Nanobody design against Nosema sorting nexin-3

Target, sorting nexin-3 from Nosema: MNILLETSISKTFCKNNKYTLYEIVCITNLPTKKNCFFKVHKRYSDFYVLHGKIKMHLKNLPPFPKKKYFKMDYSTITERMIMFDGYLRYLCHMVISNNITDECKALITSFLNIDSISLDK

Starting nanobody, numbered sequentially along its chain: QVQLVESGGGLVQAGGSLRLSCAASGFTVSSNDMYWYRQAPGKEREWVAAIRADGGTTRYADSVKGRFTISRDNAKNTVYLQMNSLKPEDTAVYYCNVLILTSSPLSGWYWGQGTQVTVSA

Co-folded model of the target and the binder:
């Protein structure tokens, strides 16, 4: 059976008029997740932290949107949504193709609220 | 041997039109998300448009929505950016970009060399 882990980002929400939540739709057959279809909500800083950890382990990462210190506008949200979508799809592809370390896999699956289980049993 | 070659740039007066082409080799444009980015002098590269592999759904940055159209010709393995109602602020180098998700070592983000678009007042 082929391992499946796919994500898509197509919707955002504004939280308390302060920041944007990106809705990640996930489809997986990983044994640590009984519900094969679920949603995770993450903000820019969550992606920023993940990126900081992942770039220590993996070269040739997709473009990551820059931090902005001025007001947020609609073009920033749309750009980030597109870039995070590609970013996560690439990371998930690396997980299922086994082209990364177990530590790196755990960072990615933990980000998606998927309990980590060693795949080397 | 993933390669993206942009063409169709040039000098045009404000209000004019140009069509950019991105000829792809080493992969199939219909099977991959394709993107246009641009970079103006002294500025960071910014996203312009995307066309999804699944169903060909298109998305645009707010600054170009209604004026630019991304499309593809699967028979020619080519992606296009039709740019109408051009403004001086559209002056930039335009880059074609692809995210490849395969089981081969070709997975990754790939860029073309860019094509210059200059819009005079």
């Amino acid at each position: 059976m082929n391992i499946l882990l796919e994500t898509s980002i197509s919707k955002t929400f504004c939280k308390n008029n302060k920041y944007t939540l990106y809705e990640i739709v996930c489809i997986t057959n990983l044994p640590t997740k009984k519900n094969c279809f679920f949603k995770v909500h993450k903000r820019y800083s969550d992606f920023y932290v993940l990126h900081g950890k992942i770039k220590m382990h993996l070269k040739n990462l997709p473009p990551f949107p820059k931090k902005k210190y001025f007001k947020m506008d609609y073009s920033t949200i749309t750009e980030r949504m597109i870039m995070f979508d590609g970013y996560l799809r690439y990371l998930c592809h690396m997980v299922i193709s086994n082209n990364i370390t177990d530590e790196c896999k755990a960072l990615i699956t933990s980000f998606l609220n998927i309990d980590s289980i060693s795949l080397d049993k | 041997q993933v390669q993206l070659v942009e063409s169709g740039g040039g000098l045009v007066q404000a209000g004019g039109s140009l069509r950019l082409s991105c000829a792809a080799s080493g992969f199939t444009v219909s099977s991959n998300d394709m993107y246009w980015y641009r970079q103006a002098p002294g500025k960071e590269r910014e996203w312009v448009a995307a066309i999804r592999a699944d169903g060909g759904t298109t998305r645009y940055a707010d600054s170009v929505k209604g004026r630019f159209t991304i499309s593809r010709d699967n028979a020619k393995n080519t992606v296009y950016l039709q740019m109408n109602s051009l403004k001086p602020e559209d002056t930039a180098v335009y880059y074609c970009n692809v995210l490849i998700l395969t089981s081969s070592p070709l997975s990754g983000w790939y860029w073309g060399q860019g094509t210059q678009v200059t819009v005079s007042a």

None of these binders was made or tested, so every structure and binding effect is a prediction.

1. Say we engineer R52→K/T102→S/S107→Q into the binder. In CDR2, R52 forms a salt bridge with target D85, while in CDR3, T102 and S107 hydrogen-bond to target H93. Gain, loss or no real change? A predicted loss against the starting design. No reliable binding position emerges, and the swaps cannot be judged separately.

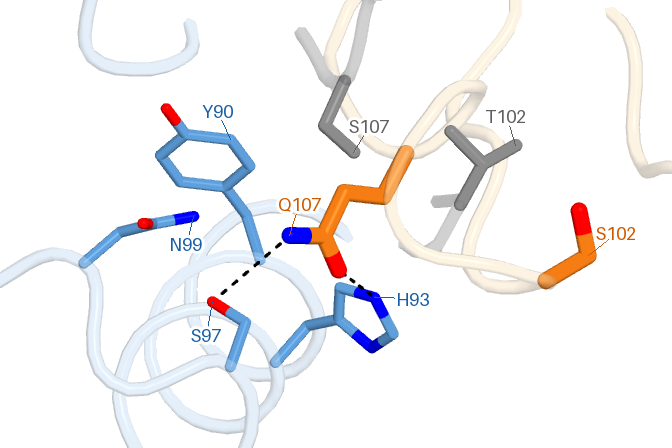
S107→Q and T102→S near target Y90, H93, S97 and N99, with old side chains gray, new ones orange and target residues blue. Each close-up shows one of several predicted models, with close polar atoms joined by dashes; the description keeps to bonds found in a majority of the models.

2. Does Y35→V/L101→K/G108→V outperform the starting design? Y35 in CDR1 rests on target I82; in CDR3, L101 lies against target R89, Y90 and H93, and G108 grazes Y90. No, it is predicted to underperform badly, with no dependable pose. Valine may leave a gap over I82, and lysine may be repelled by R89.

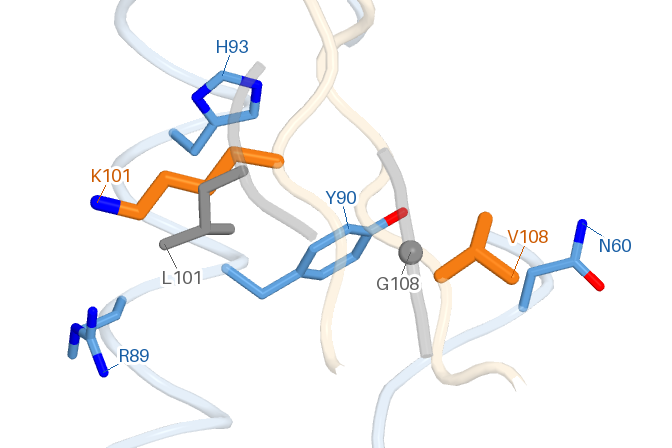
L101→K and G108→V, overlaid on the earlier pose, with target N60, R89, Y90 and H93.

3. Would L106→P, at a CDR3 position without steady target contact, raise or lower binding? Raise it, by prediction, making this the best design so far. Proline makes no steady contact either, but the backbone of binder L101 now hydrogen-bonds to target H93, replacing the bonds from T102 and S107. The benefit may come indirectly, through loop shape.

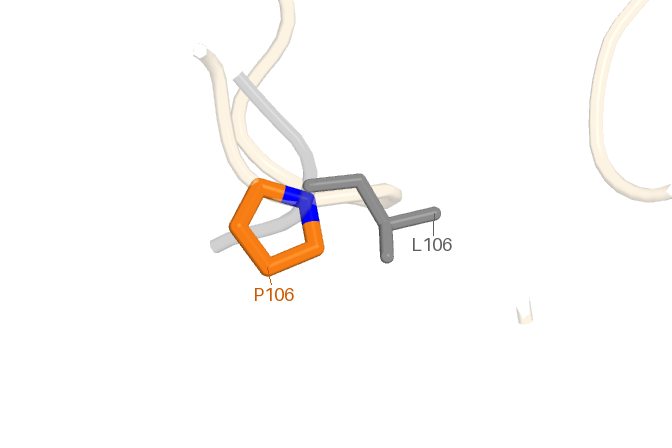
L106→P, with no target residue close enough to draw.

4. Is S107→P tolerated without loss of affinity? This serine now only brushes target Y90, H93 and M94. No, predicted affinity falls sharply, and the pose becomes uncertain. Such light contacts explain little; proline's restricted backbone may not suit the loop in this particular design.

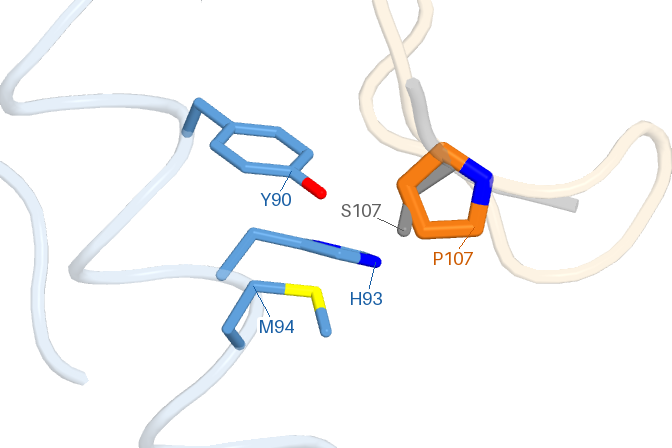
S107→P beside target Y90, H93 and M94.

5. Does S103→K, at a CDR3 position with no lasting target contact, disrupt association? Yes, predicted association weakens. The lysine also stays clear of the target, so contacts do not explain the loss.

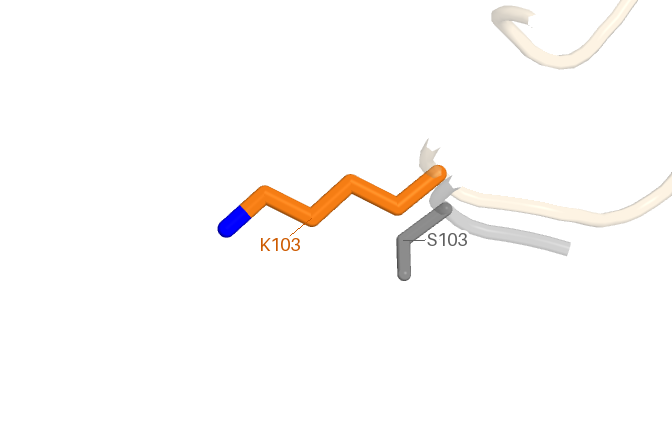
S103→K, with no target residue within drawing range.

6. Suppose we introduce D33→A/L101→Y/S107→T. D33 in CDR1 pairs with target R89 but sits near the like-charged D85; L101 covers target R89, Y90 and H93, and S107 skims the same helix. Gain, loss or neither? A large predicted loss, with no trustworthy pose. Removing the salt bridge and crowding the helix with tyrosine are both plausible causes.

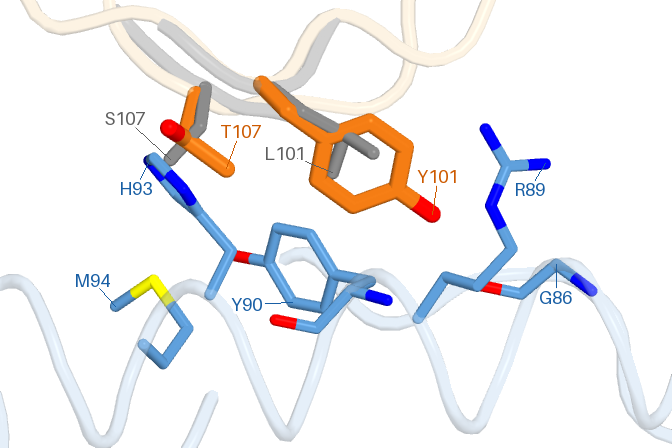
L101→Y and S107→T, overlaid on the earlier pose, with target G86, R89, Y90, H93 and M94.

7. Does A50→D/R52→Y/L101→M beat the best design so far? A50 in CDR2 grazes target I82, R52 pairs with target D85, and L101 spans target R89, Y90 and H93. No, it is predicted to do far worse. D50 still only grazes I82, Y52 hydrogen-bonds to D85, and M101 holds only H93. Packing on target T78, I82 and G86 also thins. Removing a positive charge and adding a negative one near D85 probably hurts.

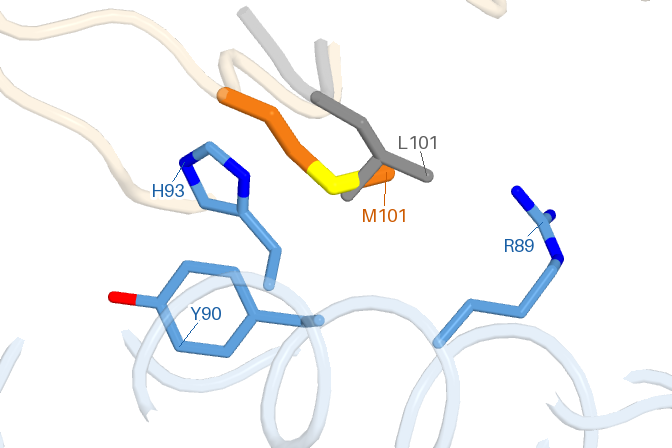
L101→M beside target R89, Y90 and H93.

8. Would L101→S/T102→L/W109→V raise or lower binding? In CDR3, L101 leans on target R89, Y90 and H93, T102 brushes H93, and W109 lies on target P62, P63 and G86. Lower it greatly, the prediction says, and no convincing pose remains. Serine probably cannot replace leucine's nonpolar surface, though the other swaps may contribute.

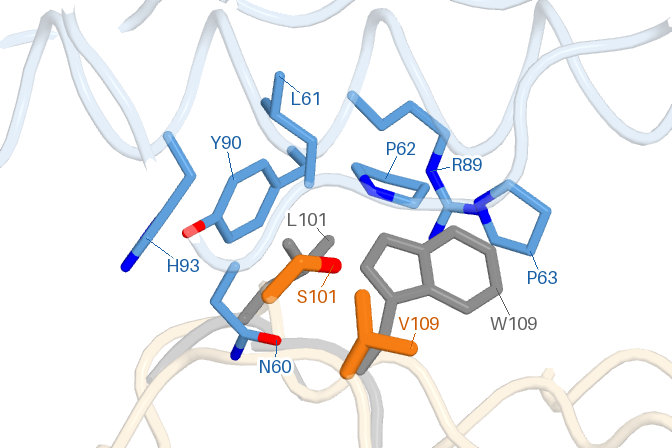
W109→V and L101→S, overlaid on the earlier pose, with target N60 to P63, R89, Y90 and H93.

9. Is I100→L/S103→K/W109→A tolerated? Of these CDR3 residues, only W109 steadily touches the target, at P62, P63 and G86. Yes, and predicted affinity even improves, so all three swaps carry forward. A109 forms a backbone-to-backbone hydrogen bond with target N60, while L100 and K103 make no steady contact. Binder L99 gains target P62, and S107 gains Y90 and a hydrogen bond to H93, as L101 loses its own. A smaller residue at 109 may let the loop settle closer, but its effect is not isolated here.

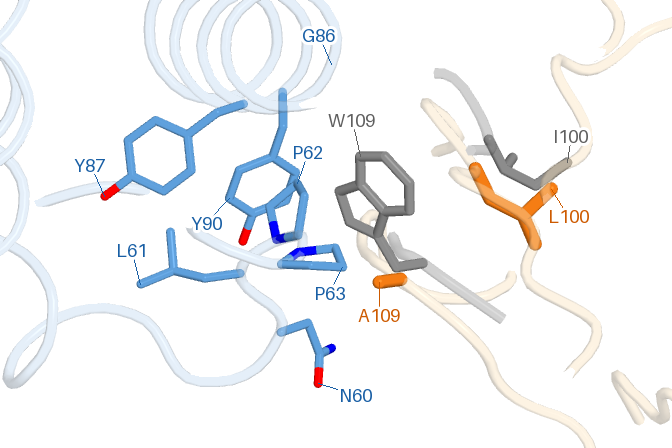
W109→A and I100→L with target N60 to P63, G86, Y87 and Y90.

10. Does R59→H/L99→F/S107→Q disrupt association? R59 in CDR2 rests on target I82, L99 in CDR3 nestles among target P62, G86 and Y90, and S107 contacts Y90 and H93. Yes, severely in the prediction, which finds no secure pose. Phenylalanine may be too bulky for leucine's niche, though any of the swaps could be responsible.

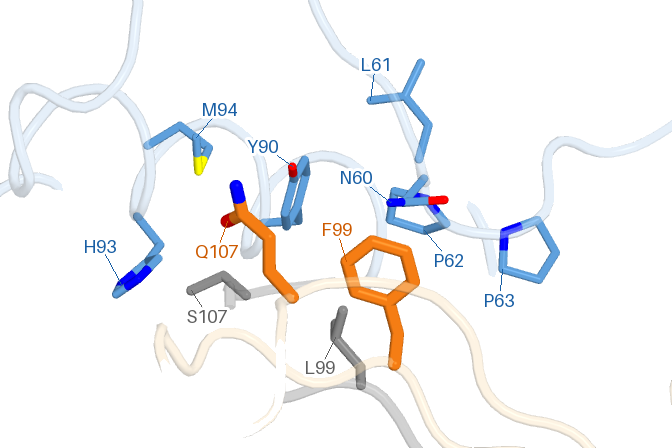
L99→F and S107→Q with target N60 to P63, Y90, H93 and M94.

11. Say we make A50→K/P106→D/S107→P. A50 grazes target I82, P106 has no steady partner, and S107 touches target Y90 and hydrogen-bonds to H93. Gain, loss or no real change? A predicted gain, and this becomes the best design so far. K50 lies along I82 and forms a salt bridge with target D85, despite the nearby positive R89. D106 brushes target N60, P107 presses on H93 and M94, and binder T102 regains its backbone bond to H93. Both the charge pairing and the packing could help. S107→P hurt in candidate 4, so its effect seems to depend on the surrounding sequence.

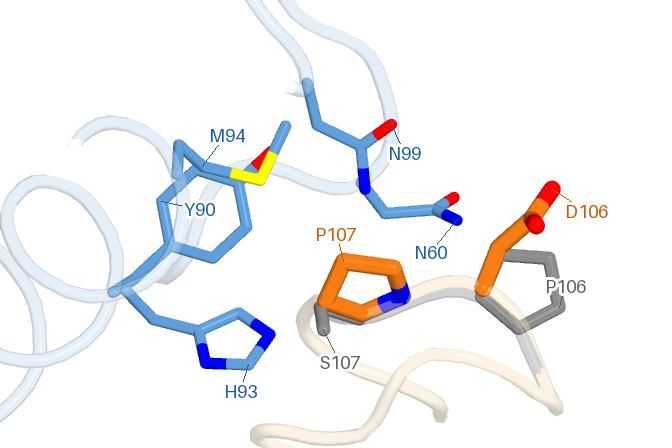
S107→P and P106→D with target N60, Y90, H93, M94 and N99.

12. Does D106→P, which replaces an aspartate just touching target N60, outperform the best design so far? No, predicted performance is on par, and D106 stays. Proline makes no steady contact; binder T102 loses its bond to target H93, while framework D62 gains one to the backbone of target S75. Candidate 11's gain therefore probably came from positions 50, 107 or both.

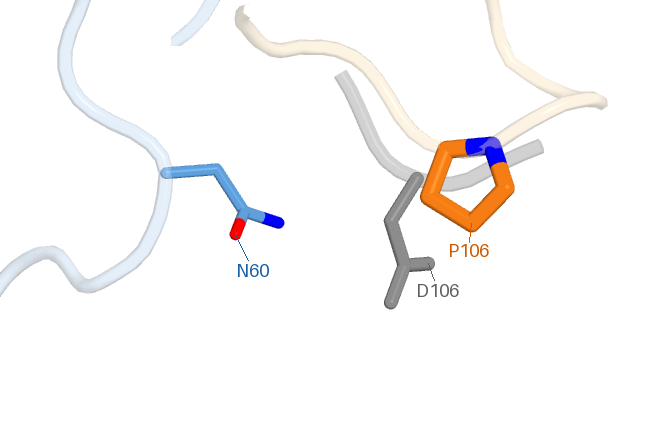
D106→P beside target N60.

13. Would A109→N raise or lower binding, given that alanine's backbone bonds to that of target N60? Lower it, and by a wide predicted margin. N109 rests on target P62, and the backbone bond disappears. Binder L99 loses target P62, T102 its bond to H93, and P107 its contact with M94. The larger, polar side chain seems to shift the whole loop.

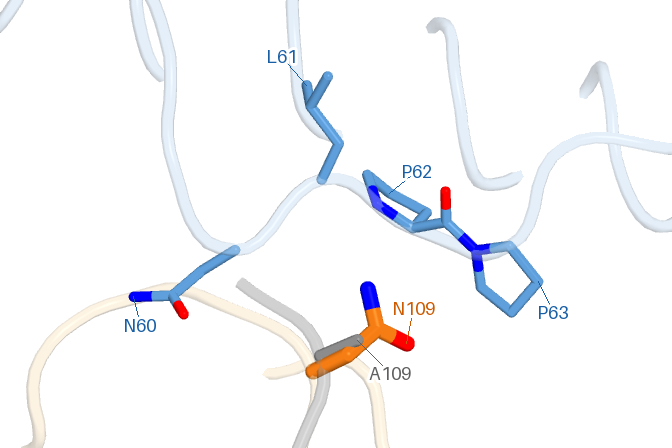
A109→N beside target N60, L61, P62 and P63.

14. Is K50→A/T102→S/A109→N tolerated? K50 engages target I82 and D85, while the backbones of T102 and A109 bond to target H93 and N60, respectively. No, much of the predicted affinity is lost. A50 and S102 merely skim I82 and H93, and N109 again sits on target P62. Binder R52 takes over the D85 salt bridge and L101 the H93 bond, but other contacts slip. Since A109→N alone costs so much, this says little about K50.

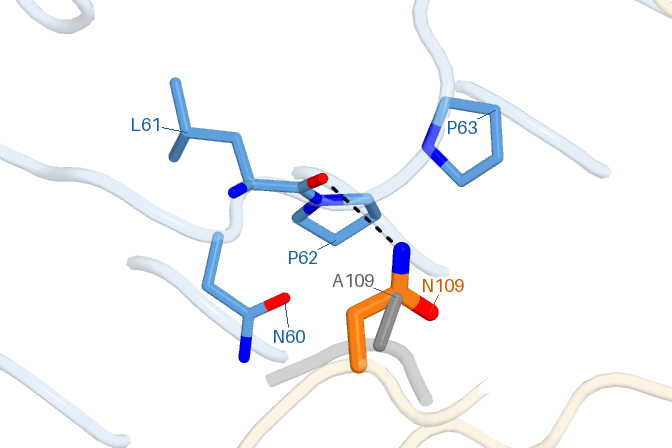
A109→N in this candidate, with target N60 to P63.

15. Does D106→P/G108→S/A109→N disrupt association? D106 and G108 lightly touch target N60, G108 also brushes Y90, and A109 bonds to the N60 backbone. Yes, predicted association is badly disrupted, and the pose is unresolved. D106→P was neutral alone, so asparagine is the likeliest cause, perhaps compounded by losing glycine's flexibility.

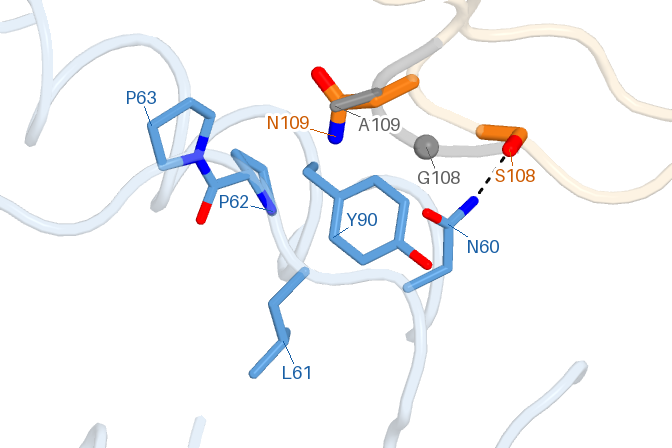
A109→N and G108→S with target N60 to P63 and Y90.

16. Suppose we build in R59→N/A109→R/Y110→H. R59 lies on target I82, A109 bonds to target N60, and Y110 in CDR3 grazes N60. Gain, loss or neither? A heavy predicted loss, with no credible pose. A long, charged arginine may fit poorly against the target's proline-rich loop, although the swaps are not separated.

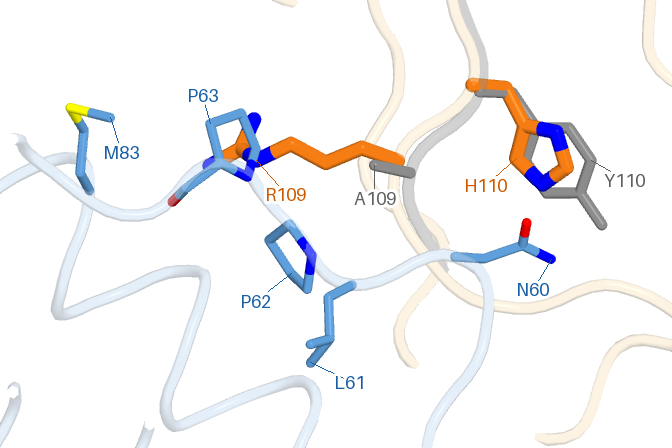
A109→R and Y110→H, overlaid on the earlier pose, with target N60 to P63 and M83.

17. Does L101→F/T102→G/A109→V improve on the best design so far? L101 covers target R89, Y90 and H93, T102 bonds to H93, and A109 to target N60. No, it is predicted to underperform. F101 keeps leucine's partners and adds a backbone bond to H93, while G102 loses contact. V109 keeps a backbone bond to N60 and touches target N60, L61, P62 and Y90. However, binder L99 loses Y90, and P107 loses H93 and M94, suggesting that the added bulk displaces neighbors.

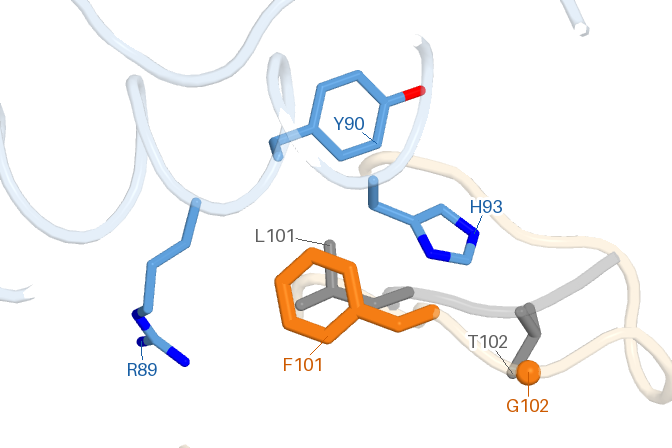
L101→F and T102→G with target R89, Y90 and H93.

18. Would N32→H/T102→S/A109→F raise or lower binding? N32 in CDR1 has no steady partner, while T102 and A109 bond through their backbones to target H93 and N60. Lower it steeply, by prediction, leaving no well-defined pose. A ring at 109 may obstruct the close approach to N60, though tryptophan was accommodated in earlier designs and the other swaps may matter.

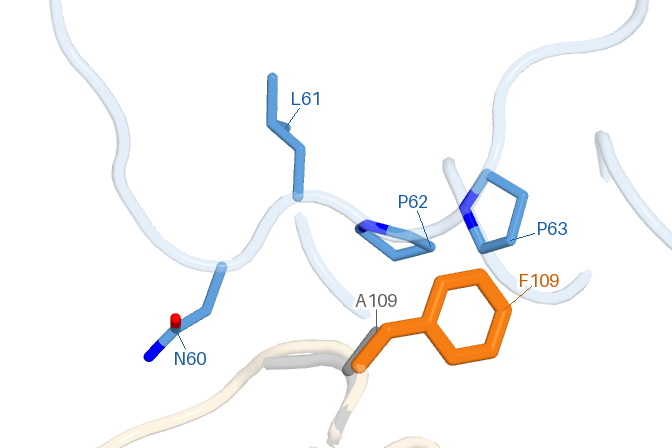
A109→F, overlaid on the earlier pose, with target N60 to P63.

The best design overall is candidate 11, carrying A50→K/I100→L/S103→K/L106→D/S107→P/W109→A. It is predicted to bind far better than the start, with a confidently modelled interface.

Final sequence: QVQLVESGGGLVQAGGSLRLSCAASGFTVSSNDMYWYRQAPGKEREWVAKIRADGGTTRYADSVKGRFTISRDNAKNTVYLQMNSLKPEDTAVYYCNVLLLTKSPDPGAYWGQGTQVTVSA

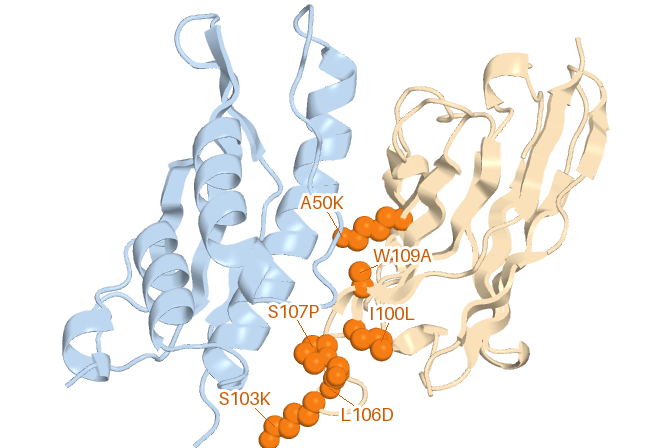
The final complex, with the target pale blue, the binder pale orange and side chains that differ from the start as orange spheres.

The predictions favor a binder that covers the target's helical face from S75 to M94 and reaches its N60 to K66 loop. Target I82 is met by the aromatic Y35 and W47 and the long side chains of K50 and R59. The target's charges suit opposite partners, K50 for D85 and D33 for R89. Framework Y37 and W111 rest on target P63, and E44 on K66.

In CDR3, the predictions favor leucines at 99 and 101 around target Y90, backbone hydrogen bonds from 102 to H93 and from 109 to N60, and, in this final context, proline at 107 against H93 and M94. Alanine at 109 has the clearest support, while 106 accepts aspartate or proline. Avoid asparagine at 109. On weaker evidence from combined swaps, also avoid other large residues there, polar residues at 101, extra bulk at 99 and added negative charge near target D85.